The site on this cyanobacterial tetratricopeptide repeat protein poses a problem of mixed chemistry. Its helices display positively charged side chains beside nonpolar ones and a glycine-containing turn, while its C-terminal tail is rich in leucine. A binder has to bury the greasy surfaces without stranding the polar groups among them.

Target sequence: MKVPFAAQERARGHLQRAQEQFKMKRYNEAVAELRDAIKNDPTQSEYHAWMAKVNLAKGLVGMAAISVRQALQINSQDALALECQKLVEAKADQKPPAKPEKPGLGGLLSRKLF

Starting binder, a 72-residue minibinder: SGHFSRSELIDAKYDALEALDILRNKLADYMSNDELAKIAKKLAKKFLEEKLKNPGITAEEFVEEVIKELAQ

This is the structural model for those sequences.
């Protein structure tokens, strides 16, 4: 797939702004910029790898895992994505066991919300 | 009342997945991943319905509403 040069340049600009927002710990803003980078140039693994990095900083391991997979599908040697993959795997292994509960919380959610 | 454009639907689906991830974190001590997986589609559908009623609703705000309903 060919991406026009102007779109490639817009995407790079979005990444630069996302990195600045990340430094300021403005993670939601960084995500918004990265979504725009990906919309302009979906062929760059770096944008997905940065999405994983920002979502890890937000504590959203599931979202980060999705972004890692997308980055590695584009470039299996993306260094940032491989770094994020290790962090995703480490955090997934640290979940505490479920506590005993009186009624099932999933069932309560279904009754109250659905 | 309305429906999503294609771009709005893509963004809303991203936000729905984010809401599920936030909820998993907040309820980790009380709900297994298997329990959350069983209701995940229903929660995503509920989020999209709320997004149509309140287009400005965020994943965080939706999760806060869910938690409030559970506390009542």
């Amino acid at each position: 797939m060919k991406v026009p040069f102007a779109a490639q340049e817009r995407a790079r600009g979005h990444l630069q702004r996302a990195q600045e927002q990340f430094k300021m710990k403005r993670y939601n803003e960084a995500v918004a910029e990265l979504r725009d980078a990906i919309k302009n140039d979906p062929t760059q693994s770096e944008y997905h790898a940065w999405m994983a990095k920002v979502n890890l900083a937000k504590g959203l391991v599931g979202m980060a895992a999705i972004s890692v997979r997308q980055a590695l599908q584009i470039n299996s040697q993306d260094a940032l994505a491989l770094e994020c993959q290790k962090l995703v795997e480490a955090k997934a292994d640290q979940k505490p066991p479920a506590k005993p509960e009186k009624p099932g919380l999933g069932g309560l959610l279904s009754r109250k919300l659905f | 009342s309305g429906h999503f454009s294609r771009s709005e639907l893509i963004d809303a689906k991203y936000d729905a997945l984010e809401a599920l991830d936030i909820l998993r974190n907040k309820l980790a001590d009380y709900m297994s991943n298997d329990e959350l997986a069983k209701i995940a589609k229903k929660l995503a559908k509920k989020f999209l319905e709320e997004k149509l009623k309140n287009p400005g609703i965020t994943a965080e705000e939706f999760v806060e509403e869910v938690i409030k309903e559970l506390a009542q």

All structures and binding changes described here are computed predictions, not measurements. In the starting complex, the binder's first helix runs past target Arg35, Lys39, Lys58 and the Leu60–Met63 turn, while its second and third helices meet the tail, from target Leu105 to Phe114. Each round applies one or more mutations to the best design so far, called the reference.

Checked in silico, Y14M looks like a wash. Binder Tyr14 packs against target Val31, Arg35 and Met63 and hydrogen-bonds to Asn55, whereas methionine only grazes Arg35, Met63 and Ile66. Binder Asp11 also loses its hold on target Arg35. The contacts do not explain why these losses cost so little, though a flexible nonpolar chain may cover the surface adequately. The reference keeps tyrosine.

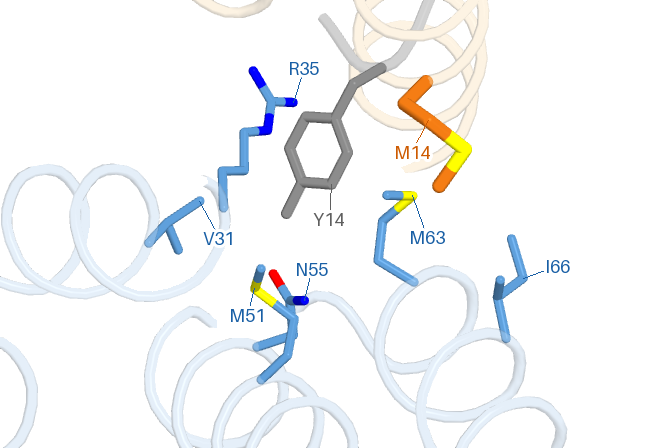
Y14M with target Val31, Arg35, Met51, Asn55, Met63 and Ile66; in the close-ups, the old side chain is gray, the new one orange and target residues blue. The close-ups each come from a single predicted structure, whose polar contacts are dashed; the text follows the consensus of the predictions, so the two can differ.

The R24E variant is predicted to show weaker binding than the reference. Binder Arg24, on the first helix, sits near the like-charged target Lys95, so reversing its charge might seem helpful, but glutamate finds no stable partner. Binder Asp11 loses its packing and backbone hydrogen bond with target Arg35, and binder Tyr14 leaves target Val31, suggesting an indirect cost along the helix. Arginine stays.

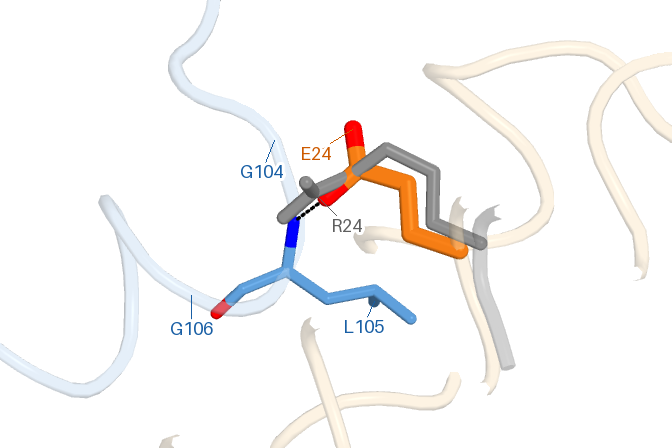
R24E with target Gly104, Leu105 and Gly106, the old binder superposed on the new pose.

Predicted binding by the D15E/N25T/E60S/L70M variant resembles that of the reference. On the binder's first helix, Glu15 lacks the salt bridge of Asp15 to target Arg35, and Thr25 lacks the hydrogen bond of Asn25 to the target Gly59 backbone. On its third, Ser60 gives up a glancing contact with target Asn28, and Met70 keeps target Leu109 while trading Leu105 and Leu108 for Leu113. These contacts may be dispensable, or their effects may offset one another. The set is not adopted.

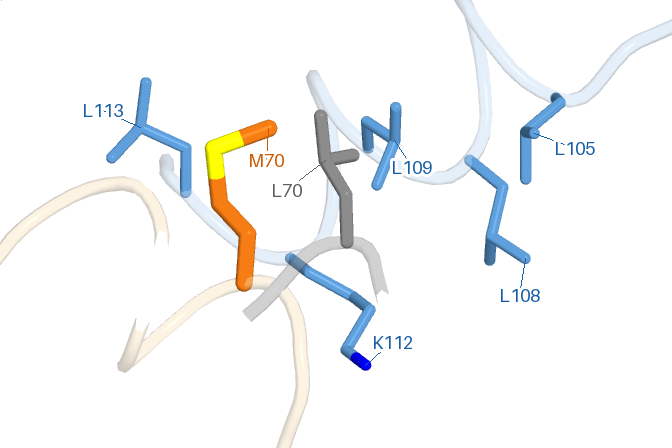
L70M with target Leu105, Leu108, Leu109, Lys112 and Leu113.

Against the target, D11N is predicted to make for a worse binder. Binder Asp11 forms salt bridges with target Arg35 and Lys39, and also packs on Arg35 and hydrogen-bonds to it through its own backbone. Asparagine merely brushes Arg35. Because the side chains are nearly the same shape, the likely cause is the missing negative charge beside this basic pair. Aspartate is retained.

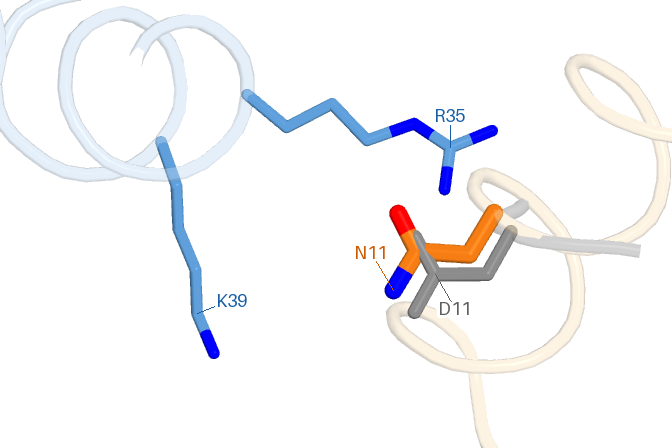
D11N with target Arg35 and Lys39.

D21S on the binder sends predicted binding sharply down from the reference. Binder Asp21, on the first helix, rests against target Leu60, Gly62 and Met63 and hydrogen-bonds to the backbone of the latter two. Here a target helix begins, and exposed backbone NH groups at such sites generally welcome a carboxylate. Serine is shorter and neutral, and the variant cannot be placed reliably on the target. It is discarded.

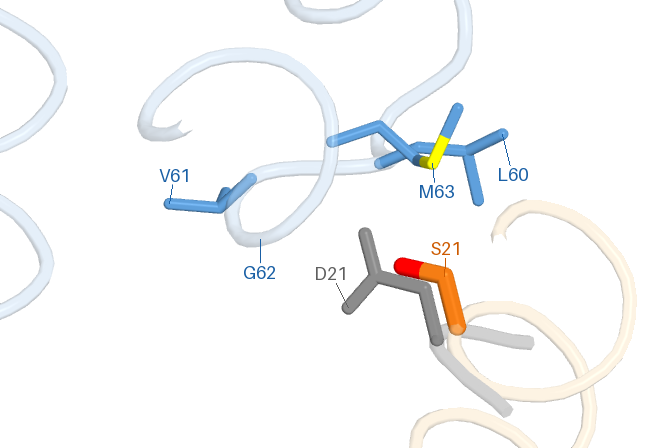
D21S with target Leu60, Val61, Gly62 and Met63.

The affinity expected from D21N falls far below that of the reference, again without a dependable bound structure. Asparagine preserves the size of binder Asp21 but removes its charge and replaces an accepting oxygen with a donor. Together with the serine result, this suggests that the backbone of target Gly62 and Met63 calls for a charged acceptor, and that polarity alone is insufficient. Aspartate remains.

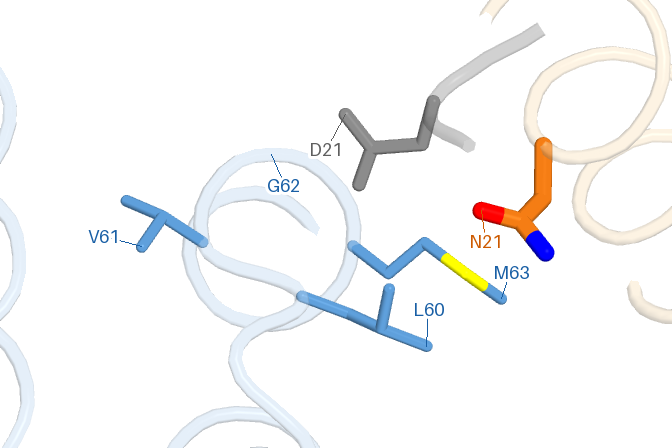
D21N with target Leu60, Val61, Gly62 and Met63.

In silico, L43Q looks like a downgrade. Binder Leu43, on the second helix, packs on target Phe114, while glutamine makes no lasting contact. The binder shifts: its Tyr30 and Ala71 pick up target Leu108 and Leu109, respectively, but its Asp11 separates from target Arg35. A polar amide is probably a poor partner for the phenyl ring, and leucine is kept.

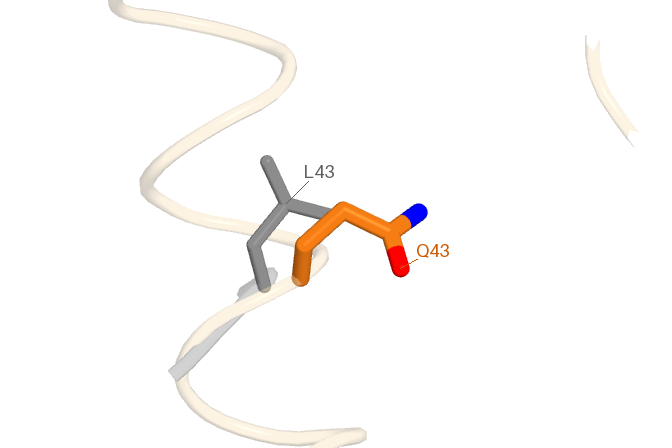
L43Q, the old binder superposed on the new pose, with no target residue near enough to draw.

The Y14F/D21E/I39R/L43I variant is expected to bind far more weakly than the reference. No trustworthy complex emerges, so only the former contacts can be examined. On the binder, Phe14 lacks the hydroxyl that reached target Asn55, Glu21 lengthens the acid at the target's turn, Arg39 puts a charge where isoleucine packed on target Leu109, and Ile43 changes the branching beside target Phe114. Charge against leucine is a plausible liability, but no mutation can be singled out, and none is kept from this round.

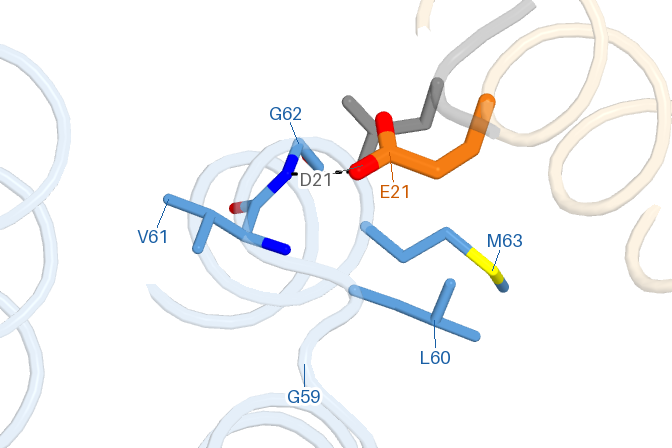
D21E with target Gly59, Leu60, Val61, Gly62 and Met63.

Modelled binding by the Y14D variant trails that of the reference by a wide margin, with no credible placement on the target. Aspartate might in principle pair with target Arg35, but it removes the ring that covered target Val31 and Met63. Since methionine is tolerated, binder position 14 appears to need nonpolar bulk more than its hydrogen bond to target Asn55. Tyrosine stays.

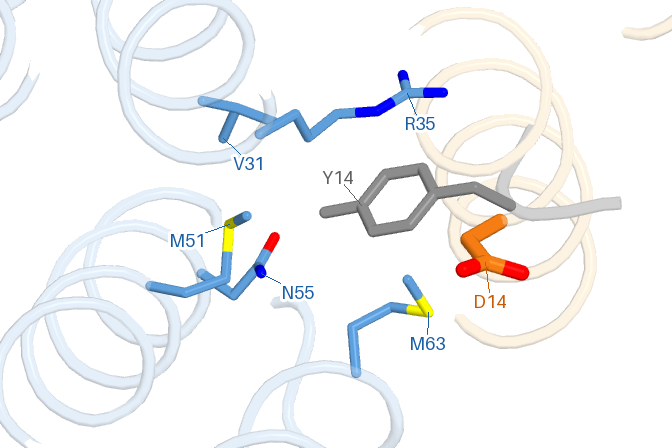
Y14D with target Val31, Arg35, Met51, Asn55 and Met63, the variant superposed on the earlier design's pose.

Against the target, L43H makes for a much worse binder in the prediction, which settles on no reliable arrangement. Histidine offers a ring where binder Leu43 met target Phe114, but that ring is polar and rigid. As with glutamine, the loss of an aliphatic surface may be responsible, whether at the interface or within the binder's own fold. The mutation is dropped.

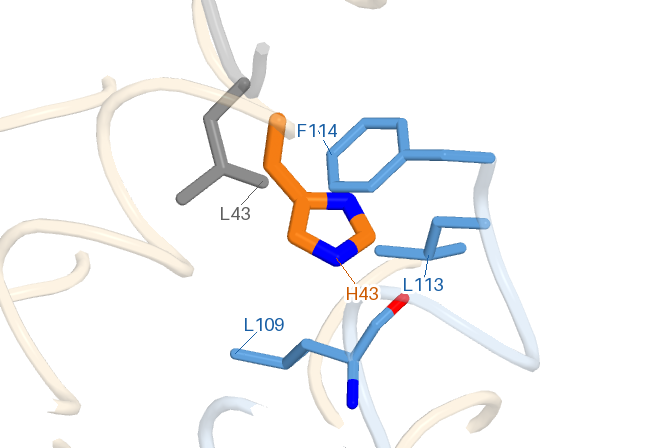
L43H with target Leu109, Leu113 and Phe114, the variant superposed on the earlier design's pose.

D29Q on the binder takes computed binding steeply down, leaving the complex poorly defined. Binder Asp29, in the loop after the first helix, only skims target Lys99, too little contact to explain the effect. Aspartate may help shape the loop or attract the lysine-rich stretch of the target nearby. It is retained.

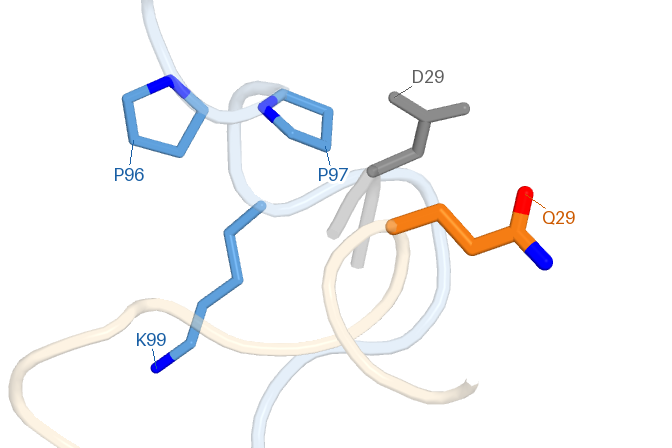
D29Q with target Pro96, Pro97 and Lys99.

The predicted affinity conferred by S7D/D21E/L43V/E50K exceeds that of the reference. Binder Glu21 keeps the hydrogen bonds to the backbone of target Gly62 and Met63 and adds Val61, while still packing on Leu60 and Gly62. Binder Val43 preserves the nonpolar contact with target Phe114. Binder Asp7, like the serine before it, just grazes target Lys39, and position 50 has no steady partner before or after. Binder Asp15 loses its salt bridge to target Arg35, and binder Leu70 leaves target Leu105.

Fuller engagement of the turn is an attractive explanation, but D21E is not isolated and also appeared in the much weaker predicted binder of round 8, so the accompanying mutations evidently matter. All four mutations enter the new reference.

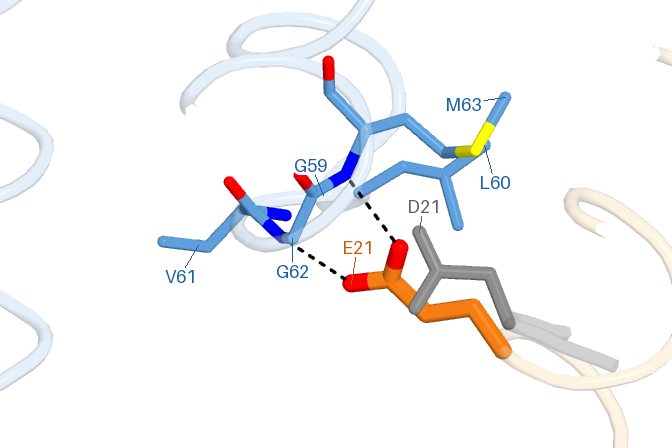
D21E with target Gly59, Leu60, Val61, Gly62 and Met63.

Checked in silico, K13I looks like a major upgrade. Neither lysine nor isoleucine at this position on the binder's first helix has a stable target contact, yet the interface rearranges. Binder Tyr14 leaves target Val31, Arg35 and Asn55 and hydrogen-bonds to target Gln70. Binder Asp15 regains its salt bridge to target Arg35, and binder Glu60 forms one with target Lys58. The effect is presumably indirect, perhaps through better packing within the binder or less positive charge near a basic target. This variant becomes the reference.

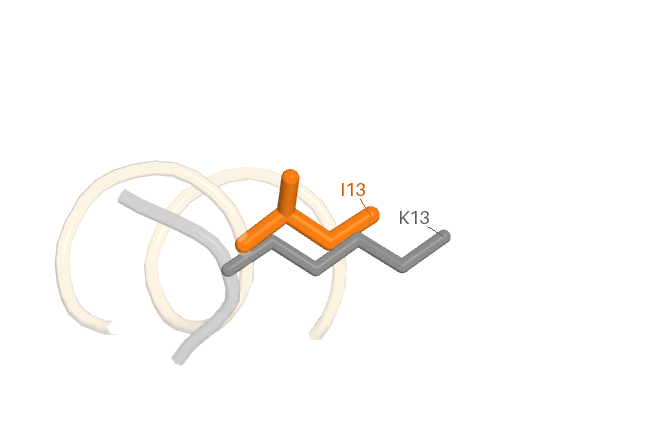
K13I, with no target residue near enough to draw.

The I22D variant is expected to bind far more weakly than the reference, and its position on the target is uncertain. Binder Ile22 now makes only slight contact with target Leu60, which hardly accounts for so large a drop. Aspartate may be unwelcome beside that leucine, crowd the acids at binder positions 18 and 21, or destabilize the first helix. Isoleucine stays.

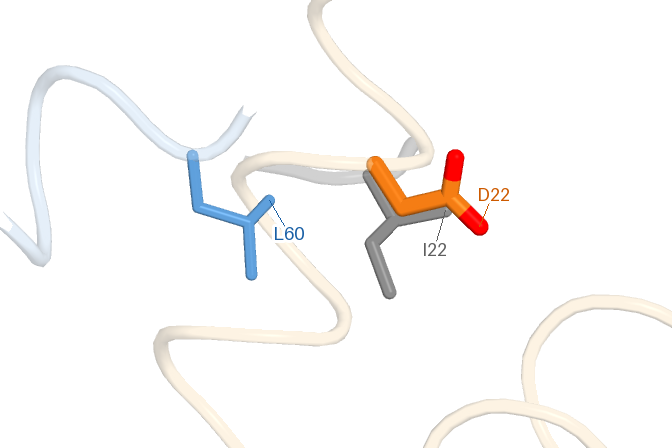
I22D with target Leu60, the variant superposed on the earlier design's pose.

Computed binding by the K42R variant is on par with that of the reference. On the binder's second helix, arginine keeps the hydrogen bond of Lys42 to target Ser110 and adds packing on target Phe114, while binder Glu35 loses its hydrogen bond to the target Gly104 backbone. Either long, basic side chain seems to serve, and lysine is kept.

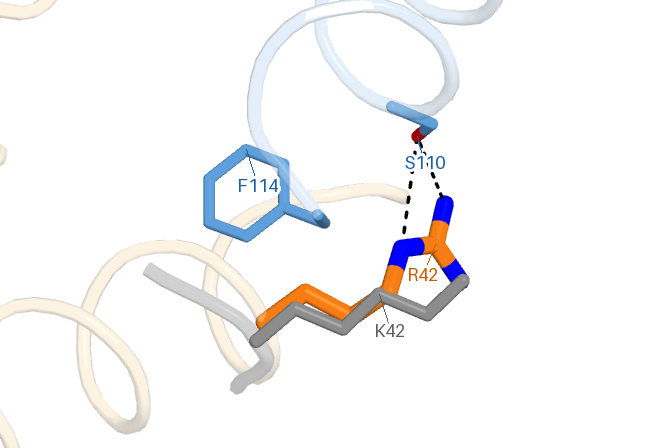
K42R with target Ser110 and Phe114.

Against the target, E18Q/Y30W/E69Q/L70K is predicted to make for a far worse binder, with no convincing bound structure. Binder Gln18 removes the charge that paired with target Lys58, beside Leu60 and Met63. Binder Trp30 enlarges the loop residue lying on target Leu105. On the binder's third helix, Gln69 neutralizes a residue touching target Leu113, and Lys70 brings charge to a leucine contact with target Leu109, close to target Lys112. The lost salt bridge and the new lysine are plausible causes, but cannot be separated from the rest. The reference stands.

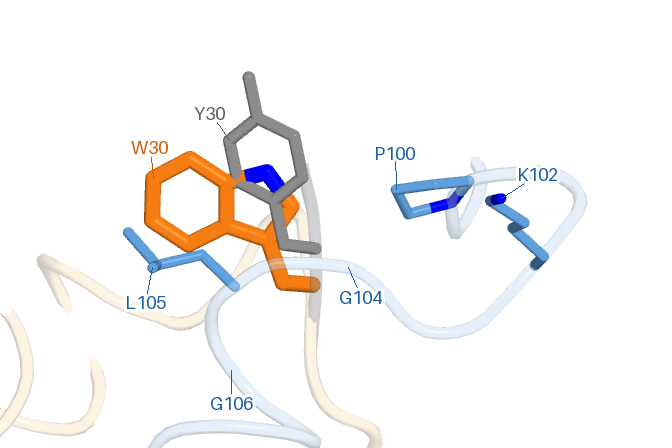
Y30W with target Pro100, Lys102, Gly104, Leu105 and Gly106.

N33D on the binder leaves predicted binding flat against the reference. Neither side chain at this position on the second helix engages the target consistently. Nearby, binder Asp29 loses a backbone-to-backbone hydrogen bond with target Glu101, and binder Ser32 leaves target Pro100, suggesting that these loop contacts contribute little. The mutation is not adopted.

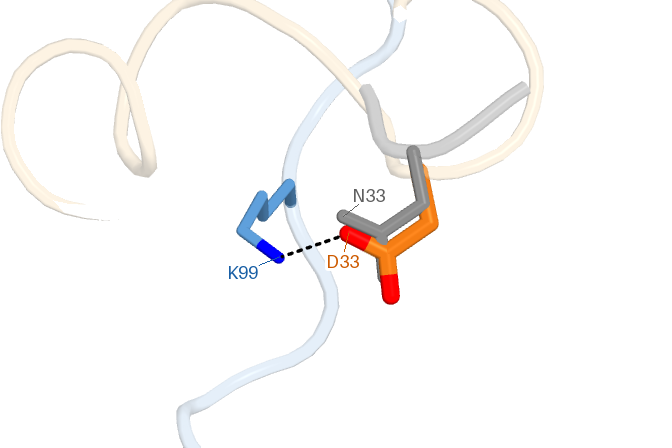
N33D with target Lys99.

The best design overall is that of round 13, carrying S7D/K13I/D21E/L43V/E50K. It is predicted to bind far better than the starting design, with a confidently modelled interface.

Final sequence: SGHFSRDELIDAIYDALEALEILRNKLADYMSNDELAKIAKKVAKKFLEKKLKNPGITAEEFVEEVIKELAQ

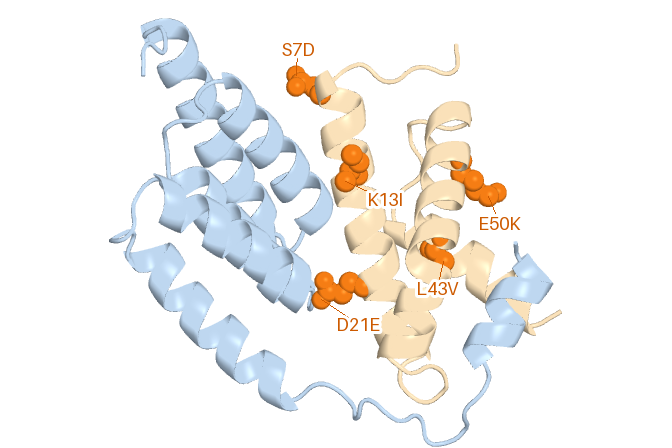
The whole final complex, with the target pale blue, the binder pale orange and side chains that differ from the start as orange spheres.

For this target, the predictions favor an acidic first helix with nonpolar support. Binder position 21 should present a carboxylate to the backbone of the target's Val61–Met63 segment, with glutamate in the best design, and position 11 an aspartate to target Arg35 and Lys39. Acids at binder positions 15, 18 and 60 add salt bridges to target Arg35 or Lys58, though none is tested alone. Binder position 14 suits a bulky, largely nonpolar side chain against target Met63, and position 13 does much better with isoleucine than lysine despite making no steady contact.

Along the target's tail, the predictions favor a nonpolar lining: leucine or valine at binder position 43 for target Phe114, and, in the best design, binder Leu27, Tyr30, Met31, Ile39, Val66 and Leu70 for target Leu105, Leu109 and Leu113. Lysine or arginine at binder position 42 reaches target Ser110. The binder changes to avoid are neutralizing positions 11 or 21, placing aspartate at 14 or 22, and putting polar side chains at 43. Binder Arg24 and Asp29 are also best kept, a reminder that a residue with little direct contact is not necessarily free to change.